The starting design is a 75-residue minibinder, and its target is a VOC domain-containing protein.

Target sequence: MSADATAHIRIARPSRNLRTVERFWVSGLGLDVLYRHEADGTPGQSSLLMVGWPGAHWHLELVHDPAAPLEPRPTVEDLLVIYLGEPVPDSLVEQLERHGGKRVPAHNPYWDTWGVTLRDPDGYLLVLSTRAWSNS

Starting design: SMSFKSAIRMRDAVQDLLQETPASDTELYAILEAANDALFEYIDNVEESDEEEEDATFEFVDPNGERRELRLRNQ

The two are predicted to dock like this:
């Protein structure tokens, strides 16, 4: 078995507009741009944006194909949850809202009890959880 | 001038419209993208406050150079 607990995770999603979604994840949440490629207009070529934290075992990849764009279609239970282990600062929520986020009620109220749910510019949900989590 | 809270709500409404507008409706989509860009720029430069007016209007220039106006009624 070649995959184990050290395997890197890529989460890939379509995006309507990479500049808009970058504001949310980078300027809003504080992730770094890890990789960027802009399509040059050649048919079949996609633009890519990869964001995350250097050294983490995961990153988010956002993809836009201007010739054949896929519409993002998340459900209310398609969540990316970041466990902060502390209260969510009001200033972080305000920063996310300034950069294209919208605070929304969670479908499962558990997430409102223990965090804040924000919709990104493509409609995908980020949960900032006040809880700590480990797989122990 | 439009308050920070109204600008955020108006930007959110434009983003909702973009999600509902097919990219094949190229003229409308481009107008909405121009509104989105203009609202982000406005939000970057407006002072944050808890002020909120009942009605907000916002003018921007669309891709054809035409002036457009958005209206939002806060409730």
């Amino acid at each position: 078995m070649s995959a184990d607990a050290t395997a890197h995770i890529r989460i890939a999603r379509p995006s309507r507009n990479l500049r808009t979604v970058e504001r949310f994840w980078v300027s809003g949440l504080g992730l770094d741009v890890l990789y960027r490629h802009e399509a040059d207009g050649t048919p079949g070529q996609s633009s890519l944006l990869m964001v995350g934290w250097p050294g983490a075992h995961w990153h988010l990849e956002l993809v836009h194909d201007p010739a054949a764009p896929l519409e993002p279609r998340p459900t209310v239970e398609d969540l990316l949850v970041i466990y902060l282990g502390e209260p969510v600062p009001d200033s972080l929520v305000e920063q996310l809202e300034r950069h294209g986020g919208k605070r929304v009620p969670a479908h499962n109220p558990y997430w409102d009890t223990w965090g804040v749910t924000l919709r990104d510019p493509d409609g995908y949900l980020l949960v900032l959880s006040t809880r700590a989590w480990s797989n122990s | 001038s439009m308050s920070f809270k109204s600008a955020i709500r108006m930007r959110d409404a434009v983003q909702d419209l973009l999600q509902e507008t097919p990219a094949s409706d190229t003229e409308l989509y481009a107008i909405l993208e121009a509104a989105n860009d203009a609202l982000f720029e406005y939000i970057d430069n407006v002072e944050e406050s808890d002020e909120e007016e009942e009605d907000a209007t916002f003018e921007f220039v669309d891709p054809n150079g035409e002036r457009r106006e958005l209206r939002l009624r806060n409730q």

All structures and binding effects described here come from computation rather than experiment.

The binder rests on the target with two helices. On helix 1, Arg11 hydrogen-bonds to the backbone of target Glu97 and Arg98, Asp16 forms a salt bridge with target Arg119, and Asp12, Gln15 and Gln19 lie against target Lys102, Pro121 and Arg16, respectively. On helix 2, Glu33 hydrogen-bonds to target Asn17 and Asn36 to target Thr20, while Phe40 sits among target Thr20, Arg23, His99 and Gly100. Farther along, Asp44 pairs with target Arg23, and Ile43 and the loop residue Glu48 meet target Arg98.

Problem: What does Gln15Thr, in the binder's first helix, do to binding?

Solution: Gln15Thr is predicted to weaken binding greatly. Gln15 lies against target Pro121, and with threonine there the binder can no longer be placed reliably on the target. Threonine is shorter and branches close to the backbone, so it may both fall short of the proline and suit the helix less well.

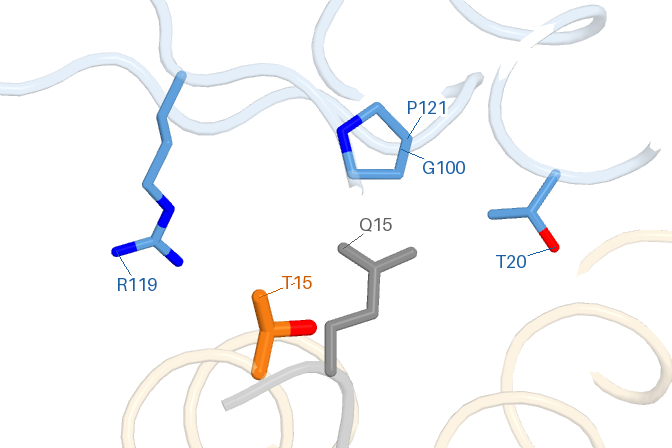
Gln15Thr, with the old side chain in gray, the new one in orange, and target Thr20, Gly100, Arg119 and Pro121 in blue. Dashes in these pictures mark polar contacts in a single prediction; some don't hold up in repeat predictions, and the text doesn't count them.

Problem: How does the design fare with Asp37Glu, a longer acid on helix 2?

Solution: Predicted binding is essentially unchanged. Asp37 only grazes target Arg19, whereas glutamate reaches it to form a salt bridge. Binder Gln15 meanwhile loses its contact with target Pro121, which may offset the gain. The change is not kept.

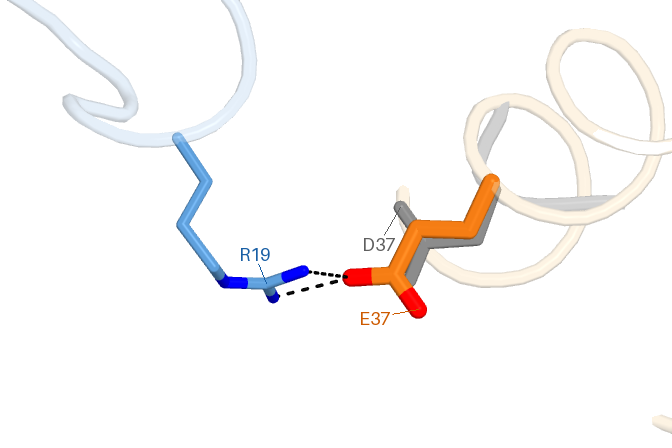
Asp37Glu beside target Arg19.

Problem: What happens when Arg11Lys exchanges one positive side chain for another on helix 1?

Solution: Predicted binding is sharply reduced. Arg11 hydrogen-bonds to the backbone of target Glu97 and Arg98 and rests on Gly100; the lysine design has no dependable binding position. Charge alone seems insufficient, probably because arginine's broad guanidinium group can span neighboring backbone oxygens better than lysine's amine.

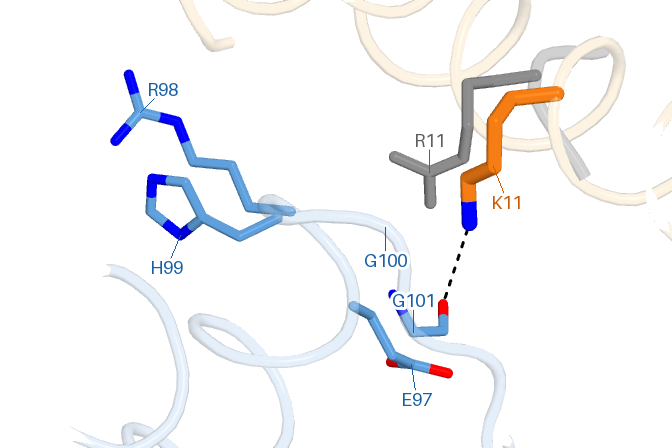
Arg11Lys with the target stretch from Glu97 to Gly101.

Problem: What is the effect of Asp44Glu, near the end of helix 2?

Solution: The predicted effect is negative. Either acid forms a salt bridge with target Arg23, but other contacts rearrange. Binder Asp16 and Tyr29 engage target Lys102 and Arg16, while binder Gln19, Asn36 and Phe40 lose contacts with target Arg16, Thr20 and His99, respectively. Accommodating the longer acid may disturb the fit elsewhere.

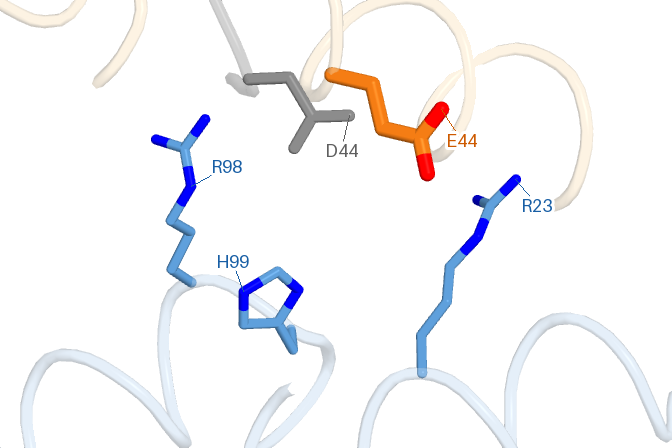
Asp44Glu near target Arg23, Arg98 and His99.

Problem: Glu48Asp shortens an acid in the loop after helix 2. What follows?

Solution: Predicted binding stays about the same. Aspartate retains the salt bridge with target Arg98, giving up the packing against it but also escaping the nearby negative charge of target Glu94. Binder Asp16 adds a salt bridge with target Lys102. These effects may roughly cancel, and Glu48 stays.

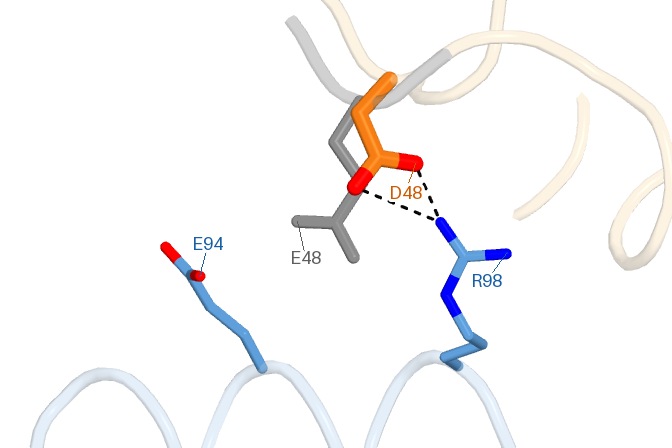
Glu48Asp with target Glu94 and Arg98.

Problem: How does a nonpolar side chain on helix 1, Gln15Ile, compare?

Solution: Gln15Ile has a strongly negative predicted effect. Where glutamine rests on target Pro121, isoleucine leaves the binder without a trustworthy placement. Isoleucine and threonine differ in polarity but share a branch next to the backbone, which suggests that this site prefers glutamine's slender shape or its terminal amide.

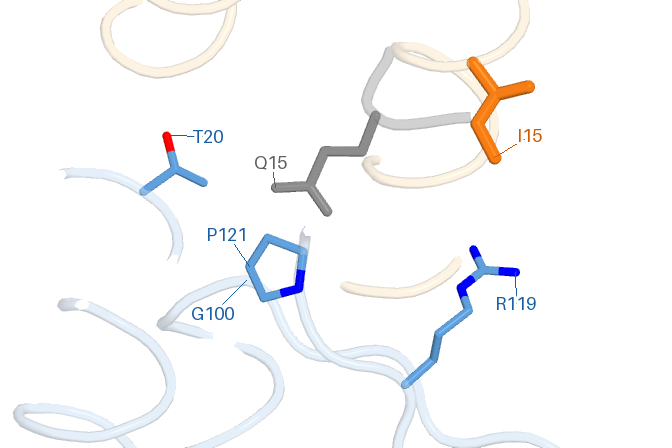
Gln15Ile laid onto the earlier design's pose, with target Thr20, Gly100, Arg119 and Pro121.

Problem: What comes of Asn36Gln, a longer amide on helix 2?

Solution: Asn36Gln is predicted to strengthen binding. Both amides hydrogen-bond to target Thr20, so the contacts do not explain the gain. Glutamine generally favors a helix more than asparagine does, which may contribute. This becomes the best design so far, and Gln36 is carried forward.

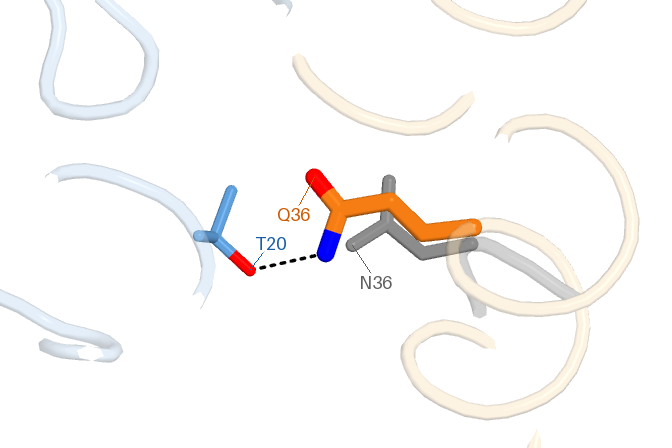
Asn36Gln next to target Thr20.

Problem: What does Ala23Gln do in the loop between the binder's helices?

Solution: Predicted binding is improved. Alanine scarcely reaches target Pro69 and Glu71. Glutamine lies against both and against target Arg16, hydrogen-bonds to the backbone of target Leu70, and bonds to Glu71 through its side chain and its own backbone. A longer polar residue appears to suit the exposed polar groups of this target loop. Elsewhere, binder Gln19 gains a hydrogen bond to the backbone of target Pro121, while Gln36 loses its bond to target Thr20. The best design so far now carries Asn36Gln/Ala23Gln.

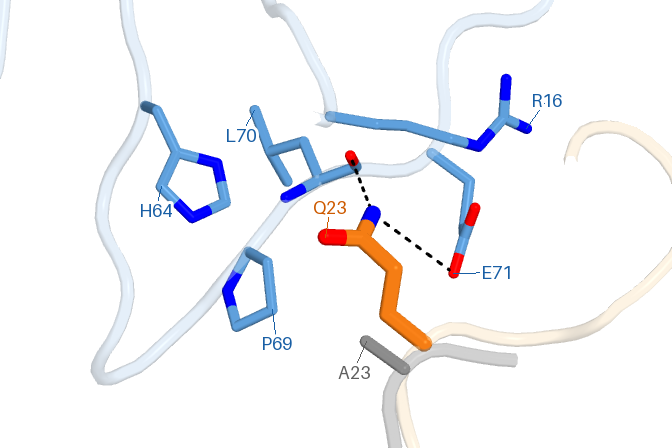
Ala23Gln among target Arg16, His64, Pro69, Leu70 and Glu71.

Problem: Phe40Tyr adds a hydroxyl to a ring on helix 2. How does binding respond?

Solution: The predicted effect is neutral. Either ring sits against target Thr20, Arg23, His99 and Gly100, and the hydroxyl finds no hydrogen-bond partner on the target. Contacts shift a little at binder Gln15 and Gln23, but the shared ring seems to be what matters. Phe40 is retained.

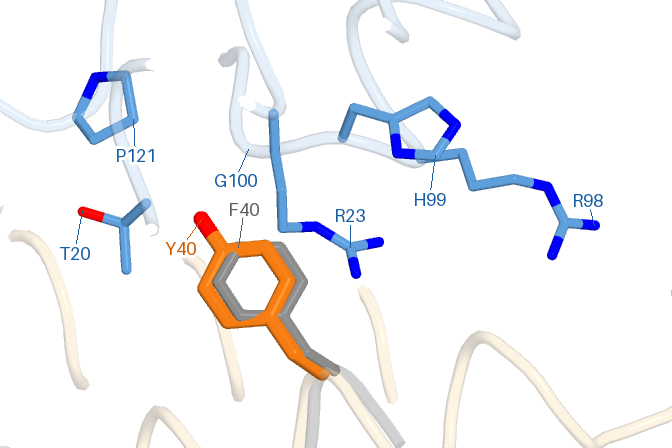
Phe40Tyr with target Thr20, Arg23, His99 and Gly100 among its neighbors.

Problem: What results from Ile43Trp, a larger side chain on helix 2?

Solution: Ile43Trp is predicted to weaken binding substantially. Both residues lie against target Arg98, but the hydrogen bond from the backbone of Ile43 gives way to one between tryptophan and that arginine's backbone. Binder Arg11 loses its own bond to the Arg98 backbone and picks up target Gly101. Despite added contacts from binder Phe4 and Gln36, the bulky ring may cost more by displacing Arg11.

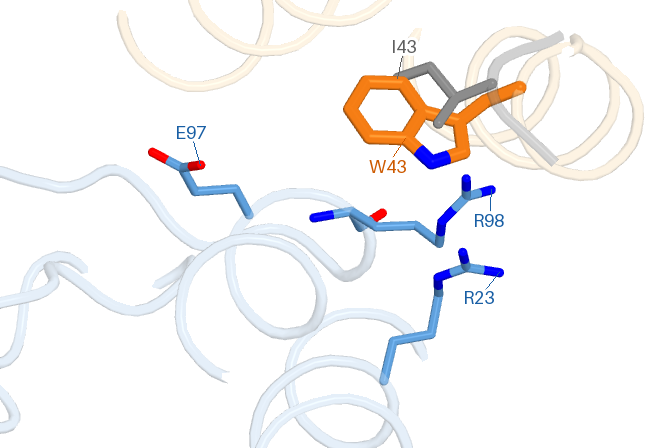
Ile43Trp beside target Arg23, Glu97 and Arg98.

Problem: How does the design respond when Glu33Gln removes a charge from helix 2?

Solution: Predicted binding is about level with the best design so far. The hydrogen bond to target Asn17 disappears, as does the salt bridge between binder Asp16 and target Arg119. New contacts from binder Gln15 to target Gly100 and Pro121 may compensate. The change is not carried forward.

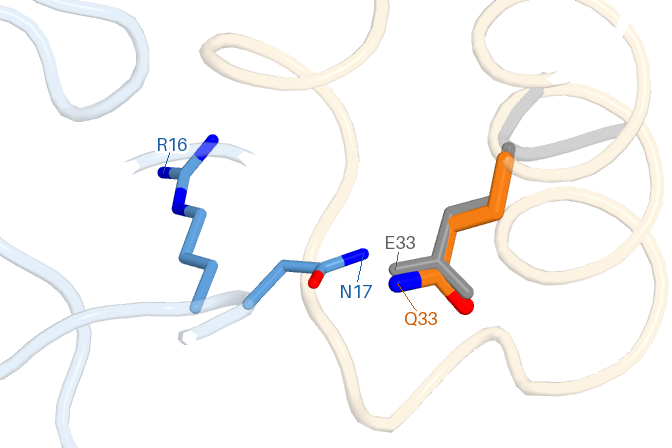
Glu33Gln near target Arg16 and Asn17.

Problem: What is the outcome of Arg11Asp on helix 1?

Solution: Predicted binding is greatly reduced. No reliable arrangement of the complex emerges. Aspartate is short and negative, and it cannot donate the hydrogen bonds that arginine gives to the backbone of target Glu97 and Arg98. Together with the lysine result, this points to a need for arginine itself.

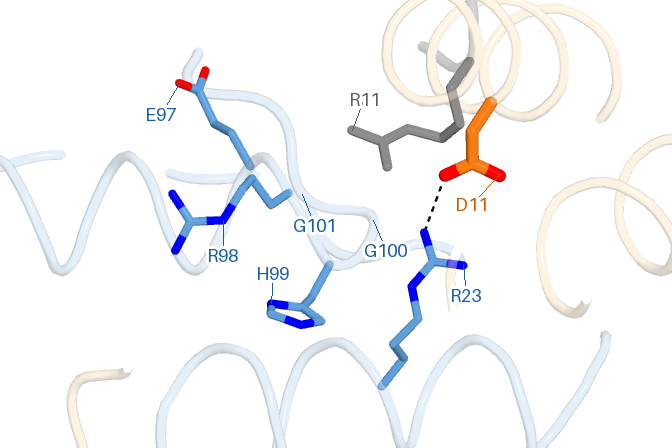
Arg11Asp with target Arg23 and Glu97 through Gly101.

Problem: Ile8Asn puts a polar side chain on helix 1. What is its effect?

Solution: The predicted effect is strongly negative. Ile8 only brushes target Glu97 and Arg98, while asparagine hydrogen-bonds to the Glu97 backbone. However, binder Arg11 and Ile43 both lose their hydrogen bonds with target Arg98, and target Lys102 switches its salt bridge from binder Asp16 to Asp12. The new bond may upset a better network, and asparagine may also destabilize the helix.

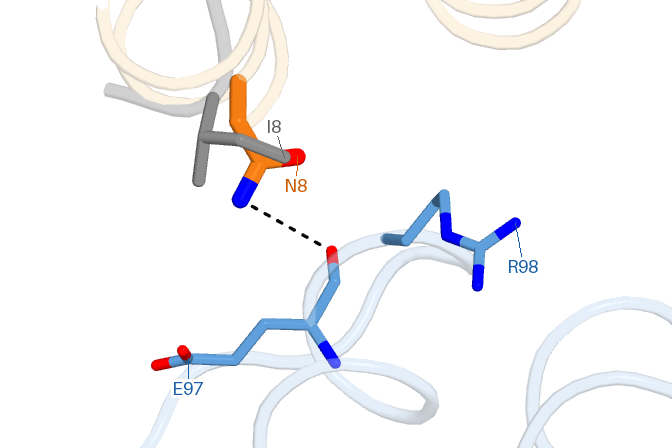
Ile8Asn alongside target Glu97 and Arg98.

Problem: How does Gln36Thr, on helix 2, compare with the best design so far?

Solution: Gln36Thr is predicted to weaken binding markedly. Gln36 makes only glancing contact with target Thr20 at this stage, yet with threonine, which has no lasting target contact, the whole binder shifts and Glu48 stops packing against target Arg98. Since glutamine outperforms both asparagine and threonine here, its role may be to support the helix.

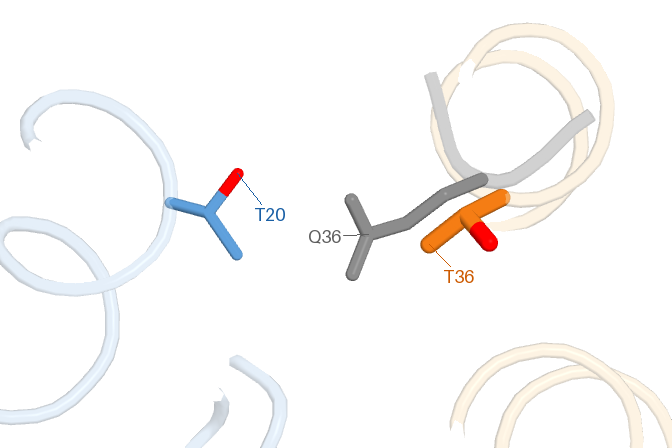
Gln36Thr and target Thr20.

Problem: What happens with Gln19Leu, which trades an amide for a hydrocarbon on helix 1?

Solution: Predicted binding is practically unchanged. Gln19 contacts target Arg16 and hydrogen-bonds to the backbone of Pro121; leucine instead settles against target Arg119, Asp122 and Gly123. The backbone of binder Thr21 picks up a bond to target Arg16. One set of contacts seems to substitute for the other, and Gln19 stays.

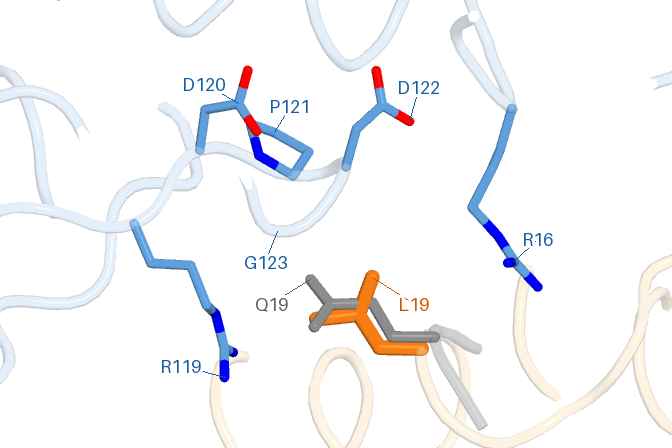
Gln19Leu with target Arg16 and Arg119 through Gly123.

Problem: What does Pro22Glu do in the loop between the helices?

Solution: Predicted binding is much reduced. Neither residue does more than skim target Glu71, so direct contacts explain little. Far from the change, binder Ile43 and Glu48 lose contacts with target Arg98 as binder Glu47 engages it. Proline may hold the loop in a useful shape, and a negative charge near target Glu71 may also be unfavorable.

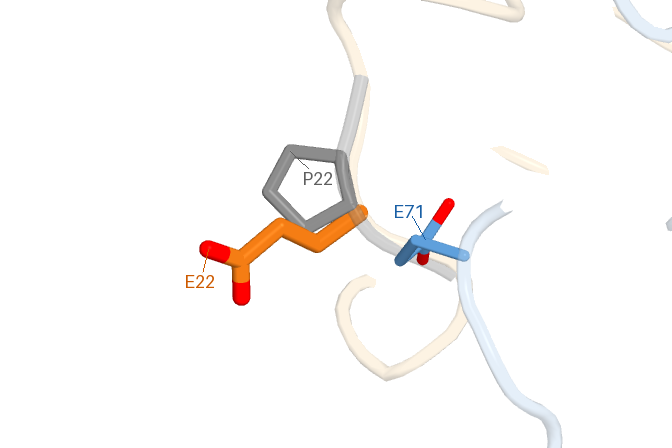
Pro22Glu near target Glu71.

Problem: How does an aromatic ring fare on helix 2 in Asp44Tyr?

Solution: Asp44Tyr has a large negative predicted effect. The salt bridge with target Arg23 is lost, tyrosine finds no stable partner, and the binder shifts, losing the hydrogen bond from the Ile43 backbone to target Arg98. Taken with Asp44Glu, this suggests that both the charge and the short reach of aspartate matter.

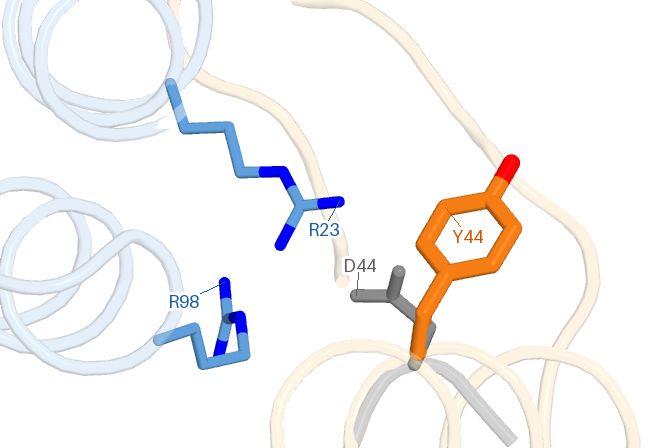
Asp44Tyr with target Arg23 and Arg98.

Problem: What does the same exchange do on helix 1, as Asp12Tyr?

Solution: Asp12Tyr is predicted to weaken binding severely. Tyrosine still rests on target Lys102 and adds a hydrogen bond to target Glu97. But the binder moves, and its Arg11 and Ile43 lose their hydrogen bonds with target Arg98. Making room for the ring probably costs more than the new contacts return.

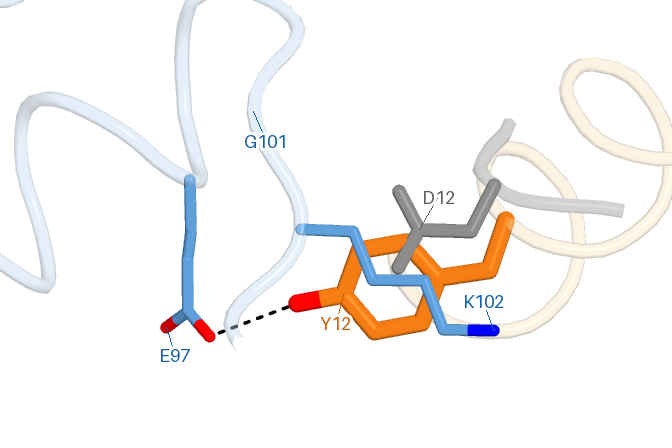
Asp12Tyr beside target Glu97, Gly101 and Lys102.

Problem: Asp37Gln replaces an acid on helix 2 with an amide. What follows?

Solution: Predicted binding holds roughly steady. In the best design so far, Asp37 forms a salt bridge with target Arg19; glutamine hydrogen-bonds to target Thr20 instead, and binder Gln15 gains contacts with target Gly100 and Pro121. The trade appears even, and Asp37 remains.

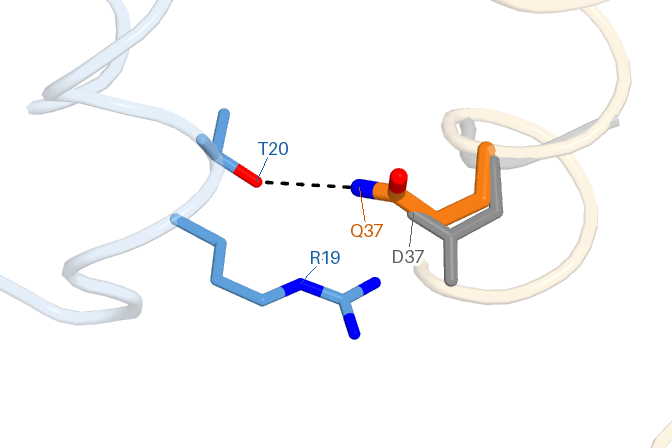
Asp37Gln with target Arg19 and Thr20.

The best design overall carries Ala23Gln/Asn36Gln. Its predicted binding is greatly improved over the start, and its interface is modelled with confidence.

Final design: SMSFKSAIRMRDAVQDLLQETPQSDTELYAILEAAQDALFEYIDNVEESDEEEEDATFEFVDPNGERRELRLRNQ

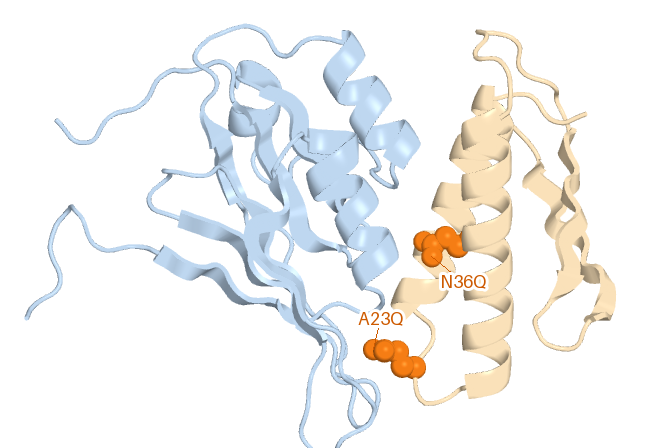
The whole final complex, with the target in pale blue, the binder in pale orange, and the side chains from Ala23Gln/Asn36Gln as orange spheres.

Against this target, the predictions favor a binder anchored on the stretch from target Glu97 to Gly100. That calls for arginine at binder position 11 to bond with the target backbone, isoleucine at 43 against target Arg98, and an aromatic ring at 40, either phenylalanine or tyrosine. Around this anchor they favor glutamine at 15 and a short acid at 44, facing target Arg23. Predicted binding gains from glutamine at 23, which reaches the target loop from Pro69 to Glu71, and from glutamine at 36, perhaps through helix stability. Binder positions 19, 33, 37 and 48 tolerate the alternatives tried, without benefit.

The predictions argue against lysine or aspartate at 11, threonine or isoleucine at 15, threonine at 36, and bulky rings at 12, 43 or 44. They also favor keeping binder Ile8 and Pro22, although these hardly meet the target. Above all, they favor preserving the hydrogen bonds around target Arg98: the designs that give these up are predicted to bind much more weakly, even when they gain other contacts.